Fitting a helical minibinder to a cyclase/dehydrase from Myxococcota

This site on a Myxococcota cyclase/dehydrase poses a problem of mixed chemistry. A leucine-rich helical surface lies beside a loop, with lysines and arginines around both. A binder has to cover the greasy parts while accommodating positive charges that are costly to bury.

The target sequence: MAHVSVDKDTTLPAQAVIGALTDFTERRVELWPNIDRKYYKVHDVAQTSAEVTEGSRGVWERTRYDWSEAGKVRIQVQDSNAFRPGSWWLYTVQPRPEGGSHVHLEFQRRAQNVKGLLLSGLLTLAGRRIFGDFLAETLRRLERRGQVGAQEAAPRHAPSS

The starting binder, a 63-residue design with two helices: SEEDREELEDYLFLREQVRAAFDRVLDRLRHRDPPAYAAALRLKGLYMRVFNRIIAYYRRRLA

Structure prediction before any mutation:
């Protein structure tokens, strides 16, 4: 069993972070560095829940997302090539008093085979760094997207034709 | 046999991912914590040997 906890701050408001976590369009693959387009499949999307497959050939998970509770995205593993049901992820996103948000990522993964056991050992040793880097990169991409969006929203004169 | 081929491909991919993760850790530790660097290097070696044995097993089954 591997349990990993990571904390990062961002300049983004909490709703922007939750929106990115629950964006199941084609753009999700561009934002999240750990998603291989070949393994990304959307099975169902509702108002506050979704079921998707994410990851890569080596490690993929079919998961149920639930964001009915404010500031939280709960993720339950339904199927995987490495980890068994009962494995889970949780994002908790809280506004900071000084602005922006604090993002807490926590997960627990339970191996179902030798592949899962090897990965659990690595996650125990290096999981905070691996997923700390992953979360930091995702937040940087999201922050950059917001800056480009704000610049493009500014009025521009187009040549008349 | 198709299942064996898929497992071989999974382990080949995972070996590379695990190697890269260890190299990242080693880069951070090289000058900051030499005893931890040495331990991580030994552990990387163990992981690569385990992966190589599993991969060799599947290659023999597919030959």
């Amino acid at each position: 069993m591997a349990h990993v906890s990571v904390d990062k701050d961002t300049t983004l408001p909490a709703q922007a972070v939750i929106g990115a976590l629950t964006d199941f369009t084609e753009r999700r693959v561009e934002l999240w560095p750990n998603i291989d387009r070949k393994y990304y499949k959307v099975h169902d999307v509702a108002q506050t829940s979704a079921e998707v497959t994410e990851g890569s050939r080596g490690v993929w998970e079919r998961t149920r997302y639930d964001w009915s509770e404010a500031g939280k995205v709960r993720i339950q593993v339904q199927d995987s090539n490495a980890f068994r049901p009962g494995s889970w992820w949780l994002y908790t996103v809280q506004p900071r008093p000084e602005g922006g948000s604090h993002v807490h990522l926590e997960f627990q993964r339970r191996a179902q085979n030798v592949k899962g056991l090897l990965l659990s050992g690595l996650l125990t040793l290096a999981g905070r760094r691996i997923f700390g880097d992953f979360l930091a990169e995702t937040l940087r991409r999201l922050e950059r997207r917001g800056q480009v969006g704000a610049q493009e929203a500014a009025p521009r004169h187009a040549p008349s034709s | 046999s198709e299942e064996d081929r898929e497992e071989l491909e999974d382990y080949l991919f995972l070996r590379e991912q695990v190697r890269a993760a260890f190299d990242r850790v080693l880069d951070r530790l090289r000058h900051r914590d030499p005893p931890a660097y040495a331990a991580a290097l030994r552990l990387k070696g163990l992981y690569m040997r385990v992966f190589n044995r599993i991969i060799a097993y599947y290659r023999r089954r597919l030959a």

All structures and binding outcomes here are computed by a model, not measured. A script picks the substitutions, and each candidate is built on the running best and compared with it.

The first candidate is E7->M, on the binder's first helix, and predicted binding is far weaker. E7 forms a salt bridge with target K115, which neutral methionine cannot replace. No reliable bound structure emerges, suggesting that this charge pair helps anchor the binder.

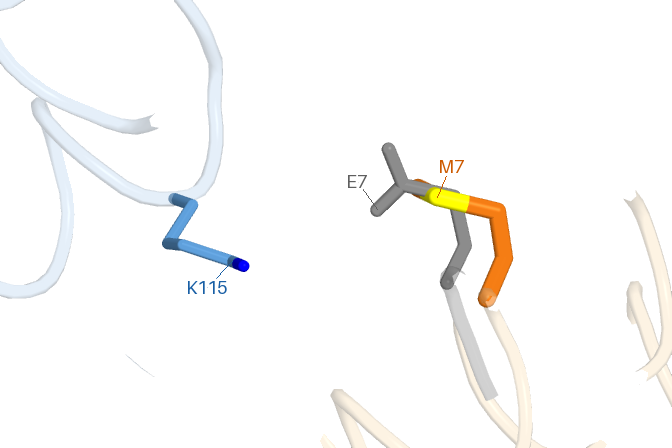
E7->M beside target K115, with the old side chain in gray, the new one in orange and target residues in blue. Each close-up shows one of several predicted models, with close polar atoms joined by dashes; the text counts only contacts that most of the models share.

Pairing E7->S with I54->N is predicted to diminish binding sharply. Serine gives up the same salt bridge, while asparagine puts a polar group where I54, on the second helix, grazes target V114 and L118. The model cannot place this binder confidently, and losing E7 could be explanation enough.

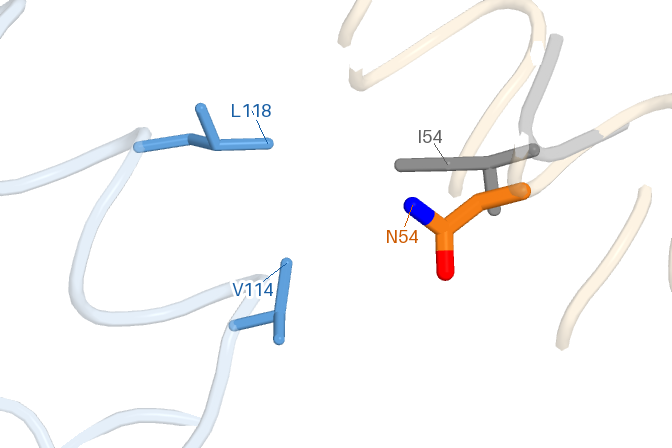
I54->N with target V114 and L118.

L43->F, on the second helix, leaves predicted binding about the same. The leucine only brushes target L125, and the larger ring finds no lasting contact, so little seems to be at stake. The starting design remains the running best.

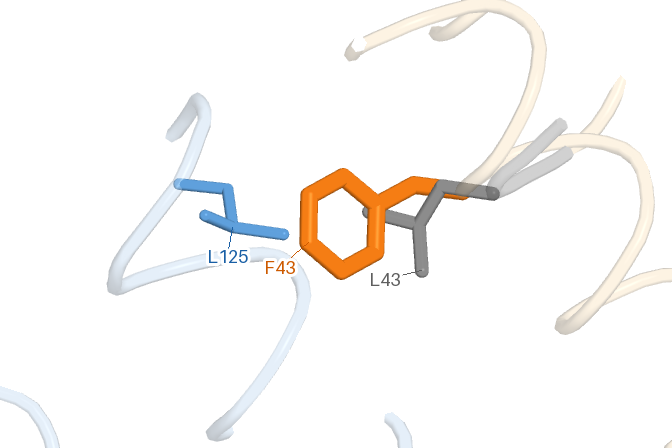
L43->F with target L125.

With E6->R, predicted binding is weaker. Both side chains make only glancing contact with target R57 from the first helix, but swapping a negative charge for a positive one probably introduces repulsion.

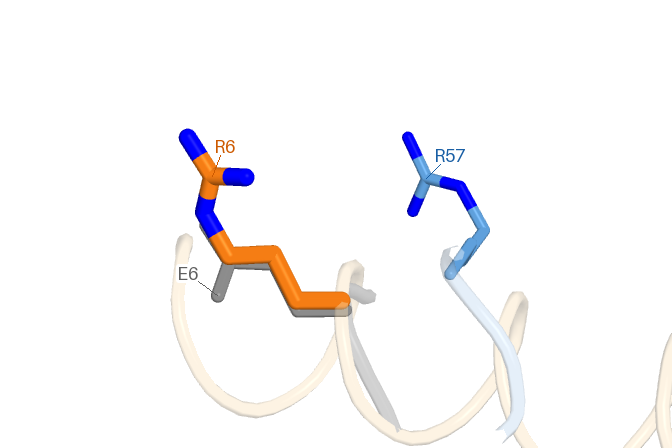
E6->R with target R57.

The combination of L14->Q and R28->K makes predicted binding much weaker. On the first helix, L14 nestles against target G58, K115 and L119, while R28 leans on target R129 despite their like charges. The candidate has no dependable pose. Polar glutamine in a greasy spot is the likelier cause, though the two substitutions are not separated.

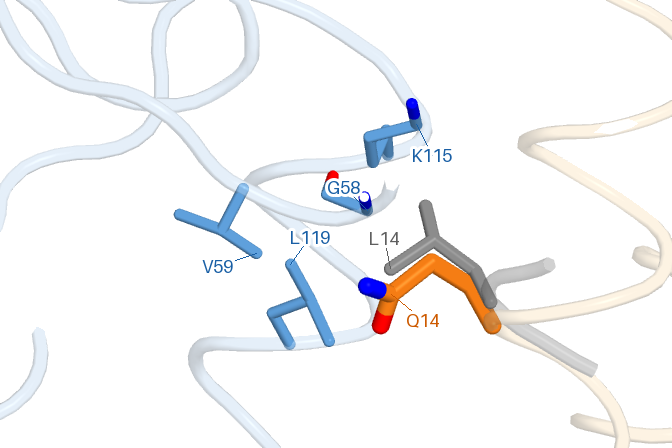
L14->Q with target G58, V59, K115 and L119.

F13->I is predicted to diminish binding greatly. The ring lies against target S56 and G58, where glycine's lack of a side chain lets a flat group approach the backbone. Shorter, branched isoleucine may be unable to cover that surface, and no convincing complex forms in the model.

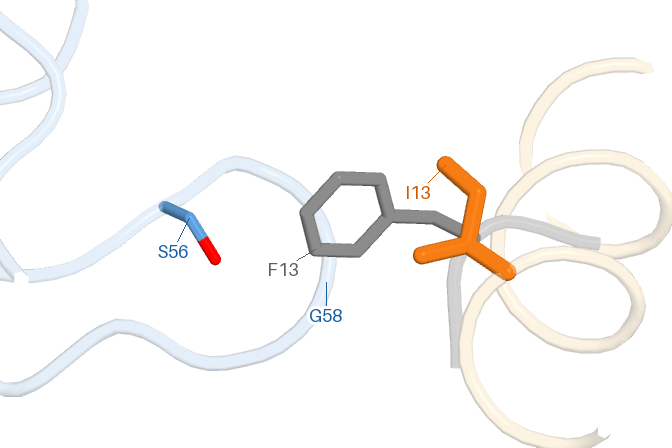
F13->I with target S56 and G58.

For Y11->I, predicted binding is far weaker. Y11 rests against target K115, and an aromatic ring is a good partner for lysine's long carbon chain. The isoleucine variant has no trustworthy pose, perhaps because it withdraws that support.

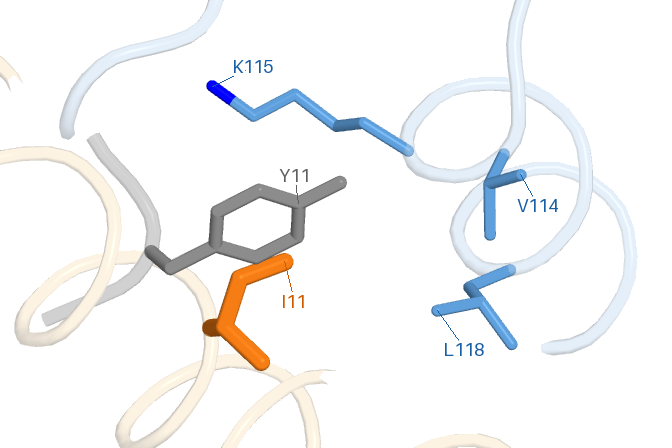
Y11->I with target V114, K115 and L118.

Together, L14->P and Y47->S bring a steep drop in predicted binding. Proline removes the leucine's packing and tends to disrupt a helix. Serine is probably too short to stand in for Y47, which reaches from the second helix to touch target L118 and hydrogen bond to the backbone of L118 and L122. Either change could explain why the model finds no secure placement.

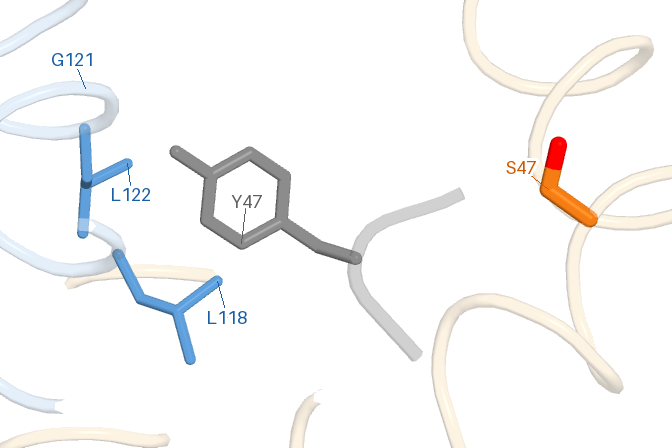
Y47->S with target L118, G121 and L122, the variant laid onto the earlier design's pose.

Predicted binding is weaker with E9->V and I54->V. Valine at position 9 still touches target R57 but loses the glutamate's salt bridge. The shorter side chain at 54 skims target V114 and no longer reaches L118, and binder R28 stops resting on target R129. The missing charge pair is a plausible contributor, but is not tested alone.

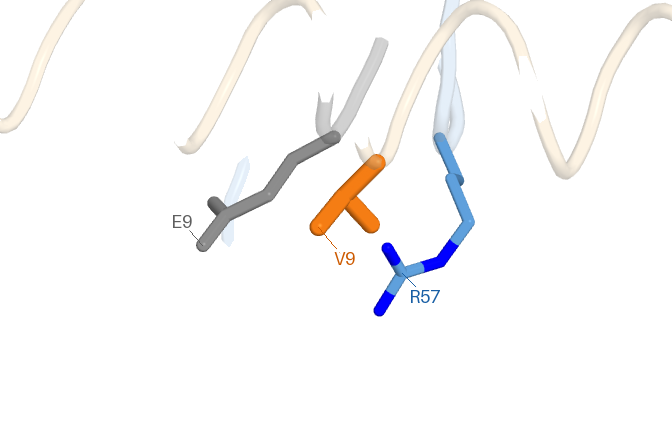
E9->V with target R57.

H31->R with D33->N is predicted to boost binding. Neither position, one late in the first helix and one in the following loop, holds a steady target contact before or after. The binder shifts: D10 loses its salt bridge to target R57, L14 leaves target G58 and K115, and R24 approaches the like-charged target R129. These contacts do not explain the gain. Both substitutions enter the running best.

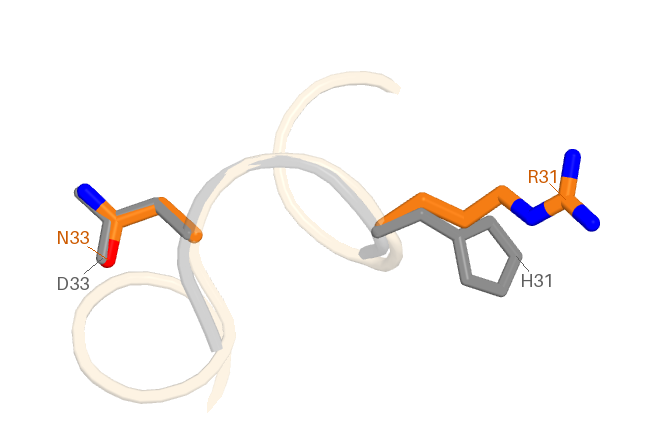
H31->R and D33->N, with the old binder laid onto the new pose and no target residue close enough to draw.

With R5->E on the first helix and L46->R on the second, predicted binding is much stronger. Neither the old nor the new residues touch the target consistently. An effect on the binder's fold or charge distribution is possible, but the contacts offer no explanation. This pair is also carried forward.

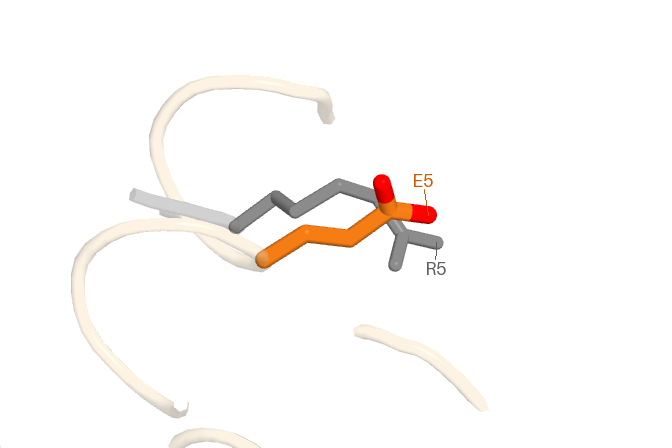
R5->E, with no target residue close enough to draw.

Combining E7->P and Y11->W makes predicted binding far weaker. Tryptophan keeps the contact with target K115 and adds L118, but proline abolishes the salt bridge and may distort the helix. The pose moves. Binder D10 trades a hydrogen bond to the backbone of target G58 for a salt bridge with R57, L14 regains target K115, and F22 replaces Q17 against target L122. Losing E7 fits the earlier results, so tryptophan itself cannot be judged.

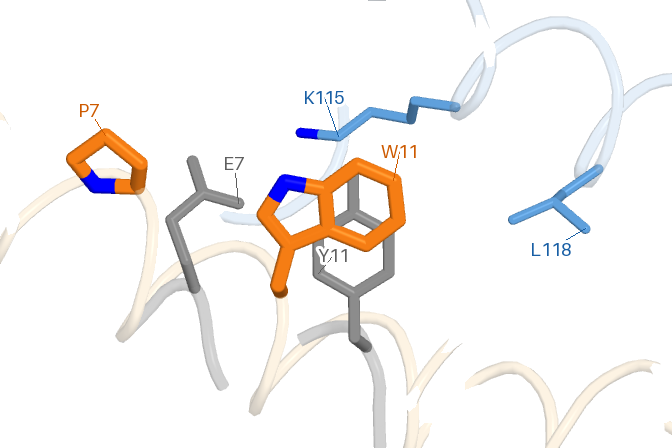
Y11->W and E7->P with target K115 and L118.

D10->F, on the first helix, is predicted to boost binding. The aspartate touches target R57 and G58 and hydrogen bonds to the G58 backbone. Phenylalanine gives up that bond but spans target G58, V59, K115 and L119, linking the loop to the helix. Binder E6 also gains a hydrogen bond to target Y39, and L14 settles against target L118. Covering this largely nonpolar patch appears to be worth more than the polar contact, and F10 joins the running best.

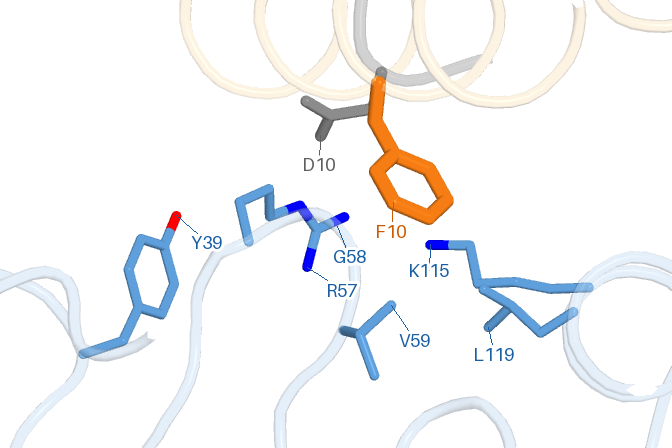
D10->F with target Y39, R57, G58, V59, K115 and L119.

Predicted binding falls a long way with E7->R and F10->M, and the pose becomes uncertain. Arginine puts a positive charge where glutamate paired with target K115, while methionine replaces the broad ring with a flexible chain. Given the other results at position 7, the charge reversal may be sufficient.

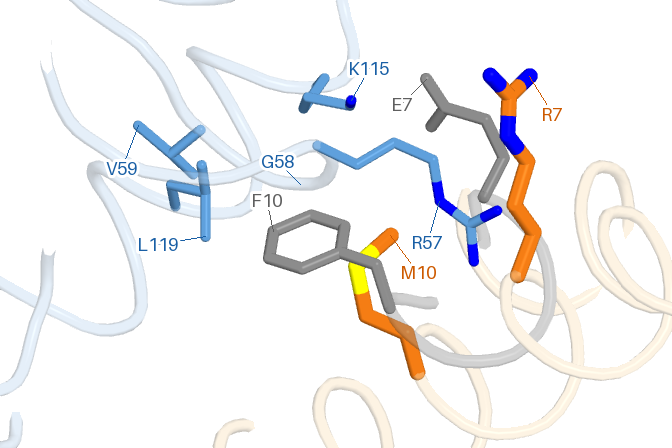
F10->M and E7->R with target R57, G58, V59, K115 and L119.

E3->M plus F10->Y leaves predicted binding essentially unchanged. Position 3 only grazes target R57 with either residue. Tyrosine keeps the ring's contacts with target G58, V59 and K115, though it misses L119, and binder L14 loses target L118. A second aromatic seems tolerable here, at least in this pairing, but neither substitution is kept.

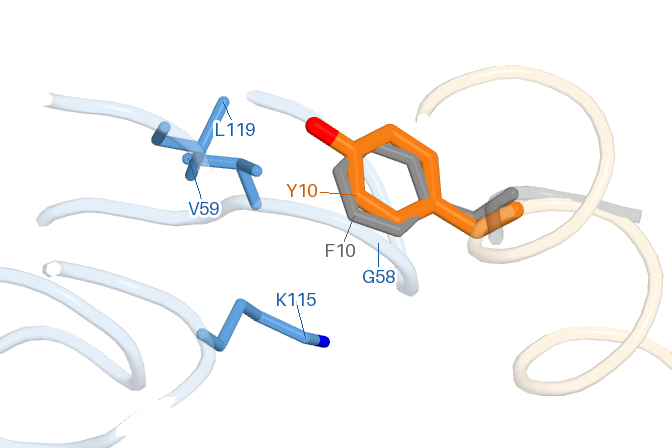
F10->Y with target G58, V59, K115 and L119.

D23->N makes little difference to predicted binding. Neither residue at this first-helix position has a persistent target contact, so the charge is probably dispensable. The running best keeps D23.

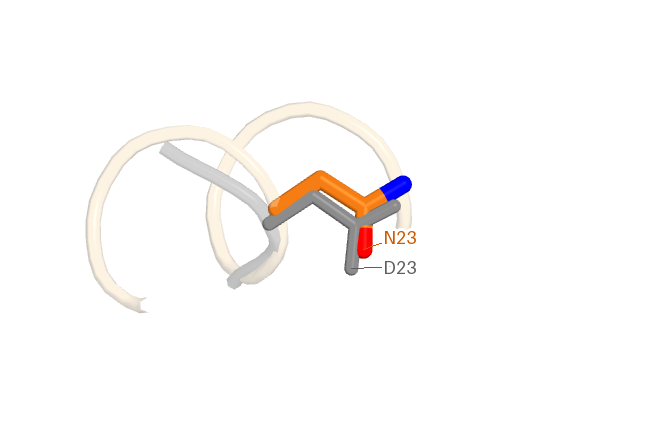
D23->N, with no target residue close enough to draw.

The best design overall carries R5->E, D10->F, H31->R, D33->N and L46->R. Its predicted binding is far stronger than that of the start, and its interface is modelled with confidence.

Its sequence: SEEDEEELEFYLFLREQVRAAFDRVLDRLRRRNPPAYAAALRLKGRYMRVFNRIIAYYRRRLA

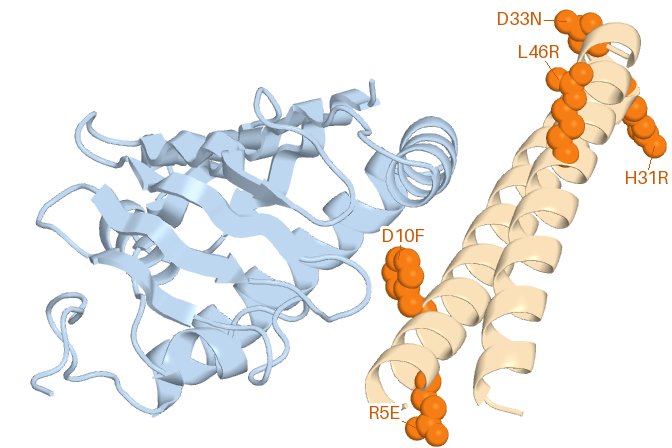
The whole final complex, with the target in pale blue, the binder in pale orange and side chains that differ from the start as orange spheres.

For this target, the predictions favor acidic residues facing the basic rim. E7 pairs with target K115, and every candidate that replaces it has much weaker predicted binding. E6 pairs with target K38, hydrogen bonds to Y39 and touches R57. Keeping E9 also looks prudent, on less direct evidence.

Beside those charges, the predictions favor an aromatic ring at position 10, between the target's loop and helix, and another at 11, over target K115 and L118. F13 matters in the starting pose, although it is not among the final design's main contacts. L14 supplies nonpolar bulk against target L118, L119 and L122. Binder Q17 and V18 cover target L122, A21 and F22 meet L125, and Y47, V50 and F51 close over L118 from the second helix.

The changes to avoid are removing the acid at 7, placing a positive charge at 6 and trading the rings at 11 or 13 for isoleucine. Polar residues or proline at 14 and a small side chain at 47 are also suspect, though tested only in pairs. Positions away from the interface deserve a look as well, since two of the predicted gains come from residues with no steady target contact.